The target is a DUF2188 domain-containing protein: MTRTARIEPIKEETQESIIVSGWRVVDVTDPNGKREISRHETEPQAIEAARNYERETSSEPGSQPDDTQDYDGSELPRD

The starting binder is an antibody Fv: VH: EVKLQESGPSLVKPSQTLSLTCSVTGDSISRGPWSWIRQFPGNRLEYMGFVWGEEDTVYNPSLKSRISITRDTSKNQYYLDLNSVTTEDTAVYYCANYGLKYWGQGTTVTVSS VL: DIELTQSPATLSVTPGNSVSISCRASQSVTDSNGYKLLFWYQQKSHESPRLLIKYASFLESGIPSRFSGSGSGTDFTLSINSVETEDLAVYFCQQYMRFPPTFGGGTKLEIK

Predicted structure:
Amino acid sequence: MTRTARIEPIKEETQESIIVSGWRVVDVTDPNGKREISRHETEPQAIEAARNYERETSSEPGSQPDDTQDYDGSELPRD
Amino acid sequence: EVKLQESGPSLVKPSQTLSLTCSVTGDSISRGPWSWIRQFPGNRLEYMGFVWGEEDTVYNPSLKSRISITRDTSKNQYYLDLNSVTTEDTAVYYCANYGLKYWGQGTTVTVSS
Amino acid sequence: DIELTQSPATLSVTPGNSVSISCRASQSVTDSNGYKLLFWYQQKSHESPRLLIKYASFLESGIPSRFSGSGSGTDFTLSINSVETEDLAVYFCQQYMRFPPTFGGGTKLEIK
């Protein structure tokens, strides 16, 4: 069974405005039951977490963690 | 393959509402956030806001109360409404994906009596 | 808002020479994992901005390798080695470490 994840902004109401306070990973495999998996400071952190989630929930025995599952984020840079 | 195109009037009178449409092809607008950006004479760019779900929007605080961004997933379009415009709203208006990788060609809106 | 200050405002160069464009942020654009939420764009006359550099230093697909980016913390640099006449444009840095995303004021590159 293959799980599909996406990332979404987290909006936060302050006294003066609505802002983006971070990014969350949501499991969207079930179109009627999306589920929040984790929260992150920045979009690239969330992208990495979503890729790891899809890799860890892959149903194929022996498959590589970075197989061909497409996620909207491209390859992330490293320091 | 993702393409965005702005459409709407090029001339708007002061105090009216500026209304623009962004038509998206090559991806579904339901898959993520979509943005409006404007560029003033003199090149200054201002991020205006984005929409990502049914009525899920965040706007630049500089524009709150005047700005509304909506979408229609059946037409694969999203929209900008900017109320009570002045000549200071004269700019080139762009639609773009949230990551600001895919941009429309831009549409020039002049606010003048 | 995070303010981005670019310098210089205008730069003239002879083709074949190299240039650097500076972008200074009013606060850090590096996240707790080390991702640098700083981007560079090229805008030619009558065109929309084109993404050149992601995450301070990563070249976007299809961009010539004479473009490069570097920097950390609040200080970032776009470098163009061996400038070509097609590089005539305005260059912008952009951040989205904090909402709203903001842009530098632009650097106009002129070709002598």

HC and LC mark the binder's heavy and light chains, each numbered sequentially. HC CDR-H2 lies against the target's strands, around P9, K11 and I18 to V20. The LC meets target E41 and T42, the acidic helix running from E43, and a loop carrying L76 and P77.

All structures and outcomes here are computed, with nothing measured at the bench. Each mutant is made from, and compared with, the best design so far, called the reference.

## Mutant 1

Do HC F50W and LC Y55D improve or worsen binding?

Result: Neither; the prediction is neutral, so the reference stays.

The binder adopts a different pose. HC F50 rests on target P9 and V20, whereas the tryptophan meets I7 and W23 and hydrogen-bonds to E43. LC Y55 covers target P44, L76 and P77, but the aspartate finds no steady partner. Gains and losses may cancel.

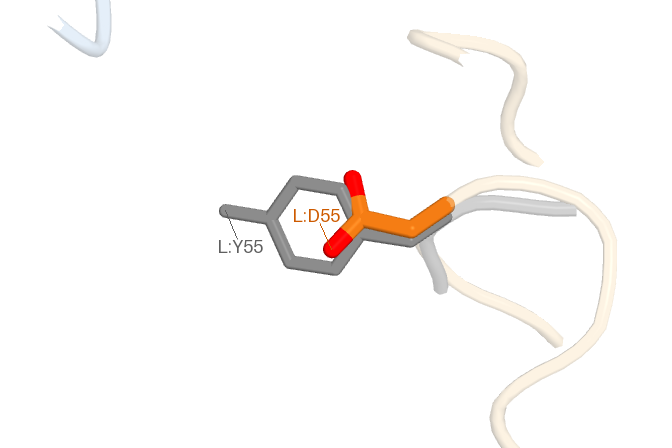
LC Y55D, with the old binder laid onto the new pose, the old side chain gray and the new orange; target residues, blue in close-ups, are too distant to appear. Only one of the repeated predictions is pictured each time, with dashes for its possible hydrogen bonds; some don't hold up in repeat predictions, and the text doesn't count them.

## Mutant 2

Assume HC S30D and LC Y35I are introduced. Is binding predicted to drop?

Result: Yes, it is predicted to drop.

LC Y35 lies against target P44, Q45 and L76 and hydrogen-bonds to E48. Isoleucine, lacking both ring and hydroxyl, keeps only P44, and the pose shifts. HC position 30 has no lasting contact either way, making the lost tyrosine the likelier cause.

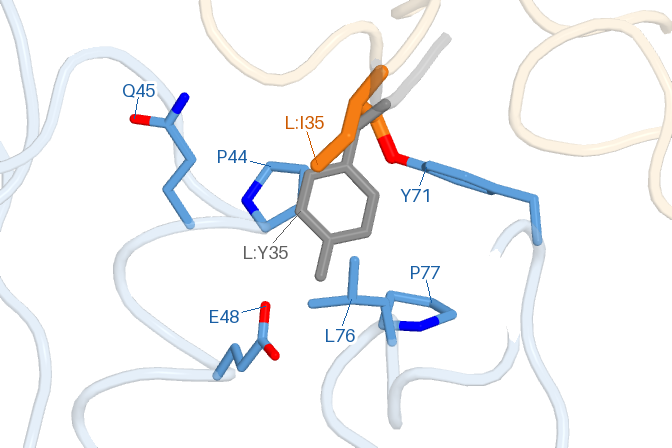
LC Y35I with target P44, Q45, E48 and L76.

## Mutant 3

Would HC R31T and LC D31N hurt how this binder sticks?

Result: Yes, they are predicted to hurt badly.

Both remove a possible repulsion, since HC R31 sits near target R6 and LC D31 near target E41. However, LC D31 also hydrogen-bonds to target T42 and Q45, and asparagine may serve less well there. The mutant cannot be placed reliably, so contacts cannot settle the cause.

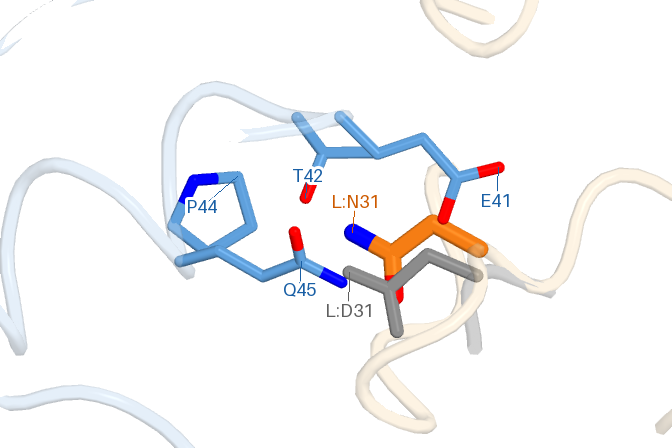
LC D31N laid onto the earlier pose, beside target E41, T42, P44 and Q45.

## Mutant 4

What's the verdict on HC R31Q with HC W52I?

Result: Unfavourable, with weaker predicted binding.

HC W52 spans target P9 and K11, while the smaller isoleucine reaches only P9. HC Q31 removes the charge near target R6 but merely grazes Q69. Losing the broad ring may outweigh any electrostatic relief.

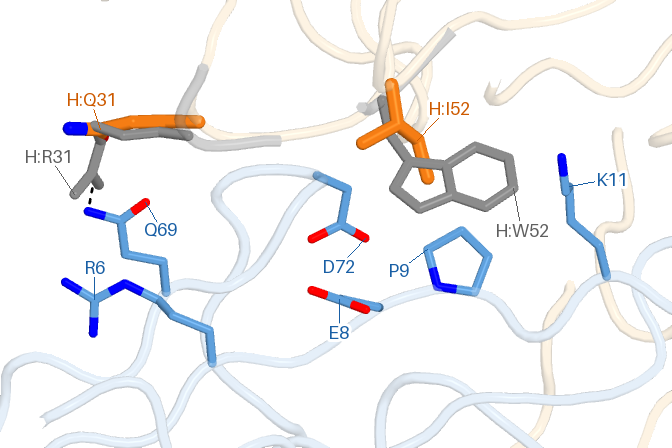
HC W52I and HC R31Q with target R6, P9, K11 and Q69.

## Mutant 5

Would LC N33T with LC R98T make a stronger or weaker candidate?

Result: Neither; it is modelled as equivalent and is not kept.

LC T33 preserves the asparagine's packing against target Q45 and adds a hydrogen bond to it. LC R98 only brushes target E41, so threonine has little to lose. Elsewhere, packing appears at target E75 and R78 while LC Y96 loses its bond to target E43, perhaps an even trade.

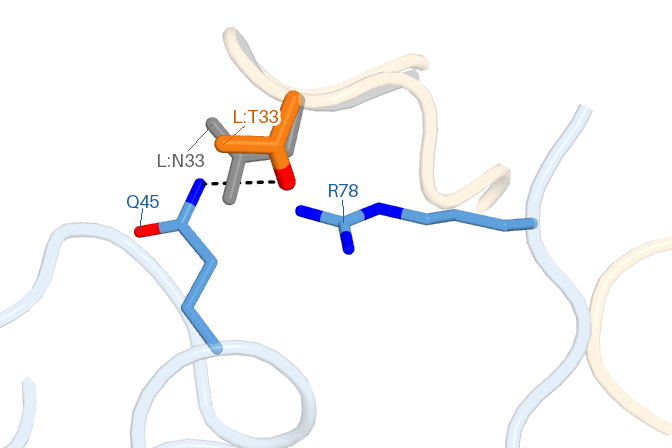
LC N33T with target Q45 and R78.

## Mutant 6

Do LC G34R and LC Y35G improve or worsen binding?

Result: They worsen predicted binding.

In a different pose, LC R34 bonds to the target's V20 backbone and touches S21, where glycine had no steady contact. LC G35, though, only skims target R78. The arginine apparently cannot make up for the tyrosine's hold on the helix.

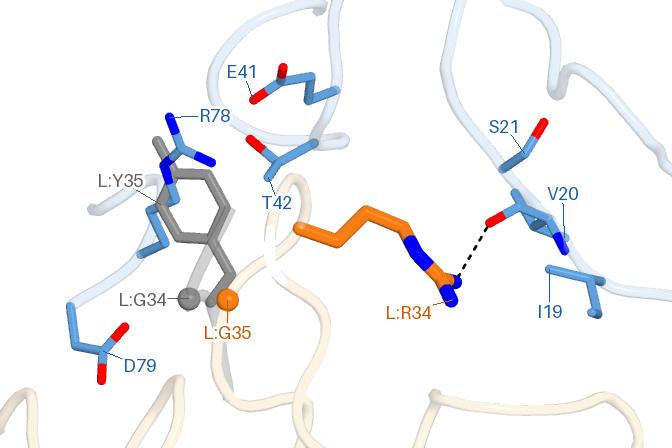
LC Y35G and LC G34R, with the old binder laid onto the new pose, near target V20, S21 and R78.

## Mutant 7

Suppose LC N33T and LC Y35L go in. Is binding expected to fall?

Result: Yes, it is expected to fall.

The pose shifts, leaving LC L35 against target P77 and LC T33 hardly reaching target Q45 and R78. LC N33T is tolerated in mutant 5, so suspicion again falls on losing the tyrosine: leucine is hydrophobic but cannot hydrogen-bond to target E48.

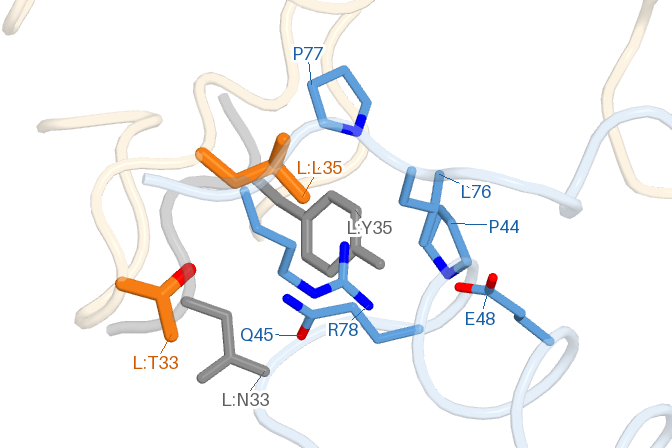
LC Y35L and LC N33T with target Q45, E48, P77 and R78.

## Mutant 8

Would HC R31G and LC K36P hurt binding?

Result: Yes, a large loss is predicted.

HC R31 lies near target R6, LC K36 has no stable target contact, and the mutant has no trustworthy pose, so contacts explain little. Glycine loosens a backbone and proline constrains it, so either might distort its loop.

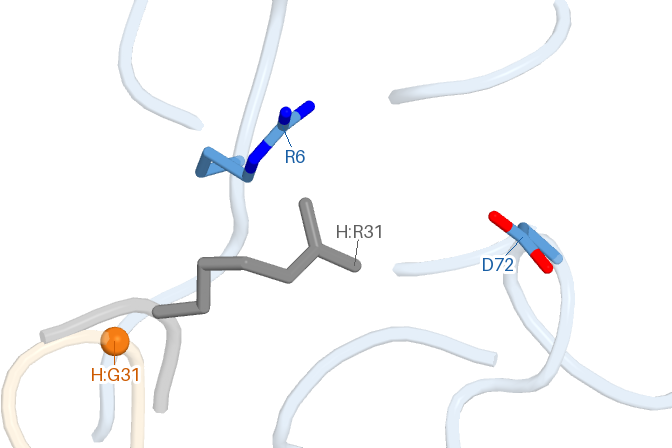
HC R31G with target R6 and D72.

## Mutant 9

What's the verdict on LC Y96K?

Result: Favourable: predicted binding improves, and this becomes the reference.

In CDR-L3, the tyrosine's hydrogen bond to target E43 gives way to a lysine salt bridge. LC K54 also gains a bond to the target's E75 backbone. This lone replacement earns the credit, probably because a positive charge complements the acidic helix.

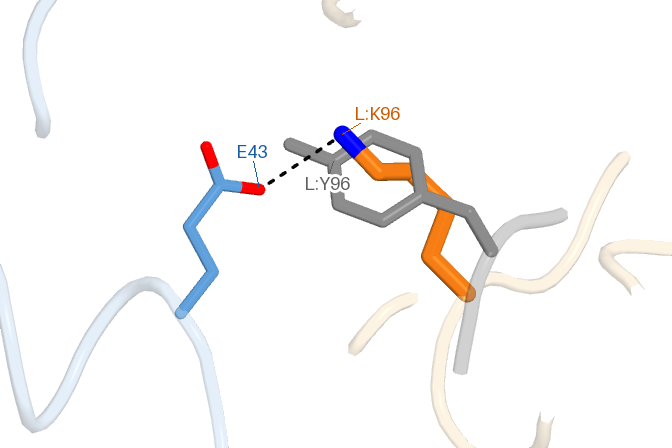
LC Y96K with target E43.

## Mutant 10

Would HC P33Q with LC F58M be a stronger or weaker candidate?

Result: Stronger, by prediction. Both join the reference.

HC P33 scarcely reaches target Y71. With a shift in pose, the glutamine hydrogen-bonds to the target's I7 backbone and settles against P9 and W23. LC position 58 touches target P77 before and after. An amide suits a strand's exposed backbone, so glutamine is the likelier contributor, though it is not tested alone.

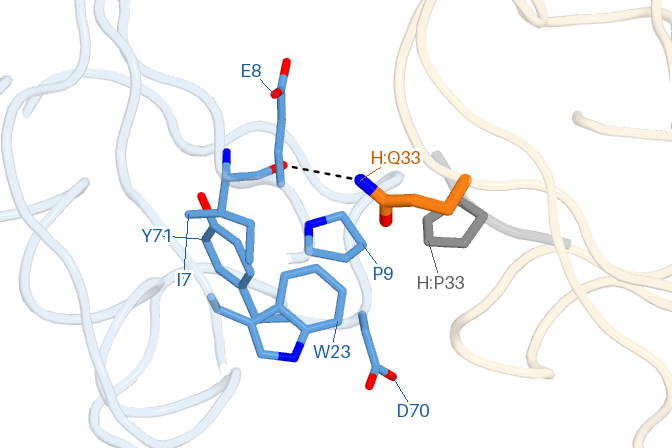
HC P33Q with target I7, P9, W23 and Y71.

## Mutant 11

Do HC V58R and HC G99R improve or worsen binding?

Result: They are predicted to worsen it.

HC V58 nestles among target K11, I18, I19 and V20, whereas arginine just grazes V20, and neighbouring packing is lost too. HC R99 forms salt bridges with target E43 and D70, where glycine barely reached D70. These seem insufficient to pay for disrupting a largely hydrophobic patch.

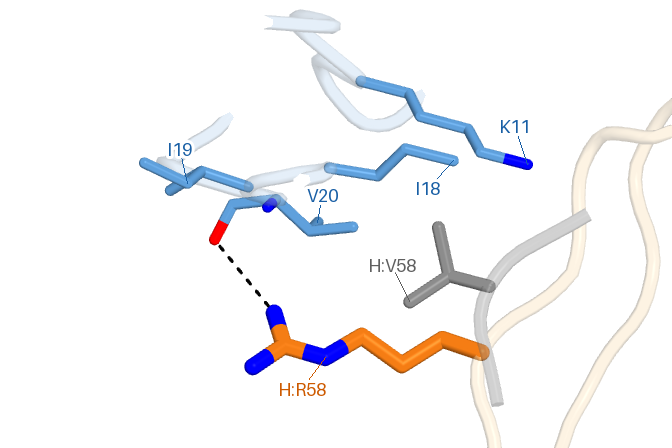
HC V58R with target K11, I18, I19 and V20.

## Mutant 12

Assume HC T57W and LC F99W are introduced. Is binding predicted to drop?

Result: No, it is predicted to rise, and both enter the reference.

HC T57 only brushes target K11, while tryptophan lies against K11 and I18. LC W99 keeps the phenylalanine's partners, target I19 and V20. Target K11 gains a backbone hydrogen bond with HC E55 but loses its contacts with HC W52 and D56. Larger rings plausibly cover this patch better, though their shares cannot be separated.

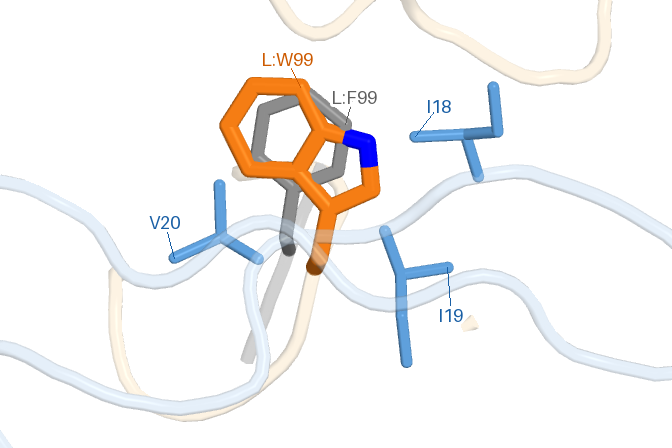
LC F99W with target I18, I19 and V20.

## Mutant 13

Would HC G99E and LC M58F hurt how the binder sticks?

Result: No, no real effect is predicted, and the reference stands.

LC M58 now only skims target S74 to P77, and phenylalanine restores packing against P77. HC E99 replaces a glycine without steady contacts, putting negative charge near target E43. The effects may offset, or both may be small.

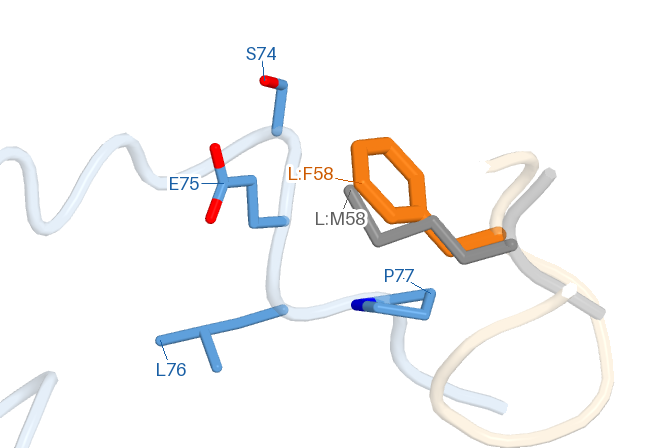
LC M58F with target S74, E75, L76 and P77.

## Mutant 14

What's the verdict on HC Y98E with LC M58F?

Result: Neutral. Predicted binding is about the same, and neither is kept.

HC Y98 leans on target W23 and E43. Glutamate retains W23 but brings like charge close to E43. LC F58 again meets target P77, which could mask a modest penalty.

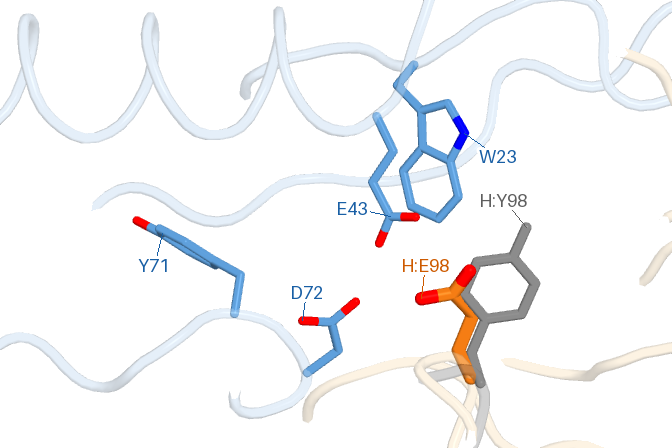
HC Y98E with target W23, E43, Y71 and D72.

## Mutant 15

Would the HC W52E mutant be a stronger or weaker candidate?

Result: Weaker, according to the prediction.

HC W52 now covers target E8 and P9, and glutamate keeps only P9. Backbone hydrogen bonds at target I7 and K11 vanish, although HC D56 regains a salt bridge with K11. As in mutant 4, the broad ring seems to help seat the HC on the strand.

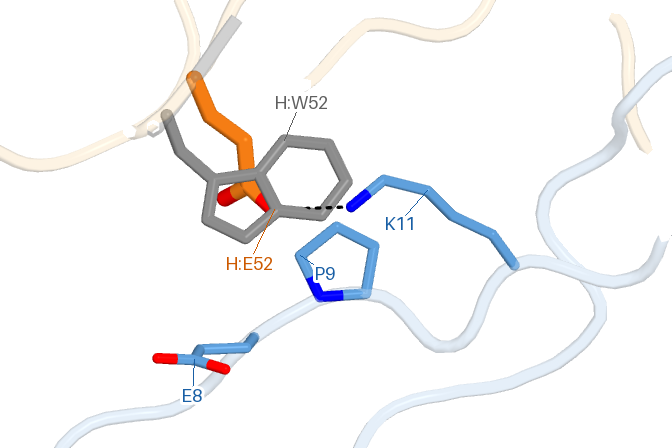
HC W52E with target E8, P9 and K11.

## Mutant 16

Do HC Q33Y and LC D31V improve or worsen binding?

Result: They worsen predicted binding sharply.

HC Y33 keeps the glutamine's contacts and adds target Y71 and D72. LC V31 still touches target T42 but loses the aspartate's hydrogen bonds to T42 and Q45. The pose shifts, and LC S32 lets go of target E41. The broken polar network is the likelier cause, though tyrosine's bulk may contribute.

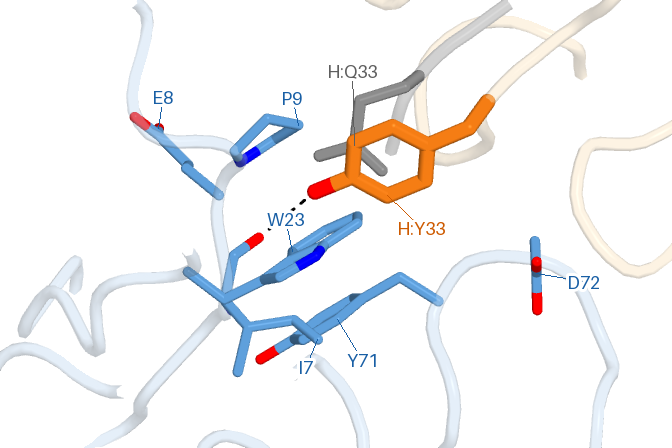
HC Q33Y with target I7, P9, W23, Y71 and D72.

## What this target wants

The best design overall is mutant 12: VH: EVKLQESGPSLVKPSQTLSLTCSVTGDSISRGQWSWIRQFPGNRLEYMGFVWGEEDWVYNPSLKSRISITRDTSKNQYYLDLNSVTTEDTAVYYCANYGLKYWGQGTTVTVSS VL: DIELTQSPATLSVTPGNSVSISCRASQSVTDSNGYKLLFWYQQKSHESPRLLIKYASMLESGIPSRFSGSGSGTDFTLSINSVETEDLAVYFCQQKMRWPPTFGGGTKLEIK

It carries HC P33Q and T57W with LC F58M, Y96K and F99W. Its modelled interface is confident, and it is predicted to bind far better than the start.

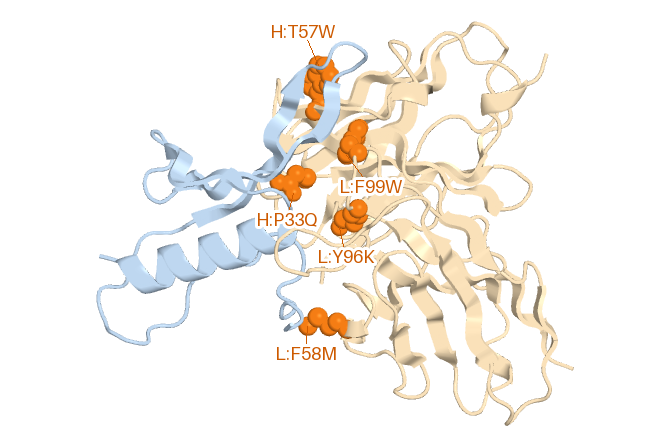
The whole final complex, with the target pale blue, the binder pale orange and side chains that differ from the start as orange spheres.

Around the target's helix, the predictions favour specific polar partners: LC K96 for target E43, LC D31 and S32 for target E41, T42 and Q45, and LC Y35 to cover target P44 while bonding to E48.

Along the strands, they favour broad rings and hydrophobic packing. HC W52 covers target P9, while HC W57, HC V58 and LC W99 share target I18 to V20. HC Q33 adds a hydrogen bond to the target's I7 backbone. LC positions 33 and 58 appear more forgiving.

The predictions argue against shrinking LC Y35 or HC W52, putting arginine at HC position 58, and adding glycine or proline at HC 31 and LC 36. They also caution against removing a residue just because a like charge is nearby: every mutant replacing HC R31 or LC D31 fares worse, though each carries a second replacement that may share the blame.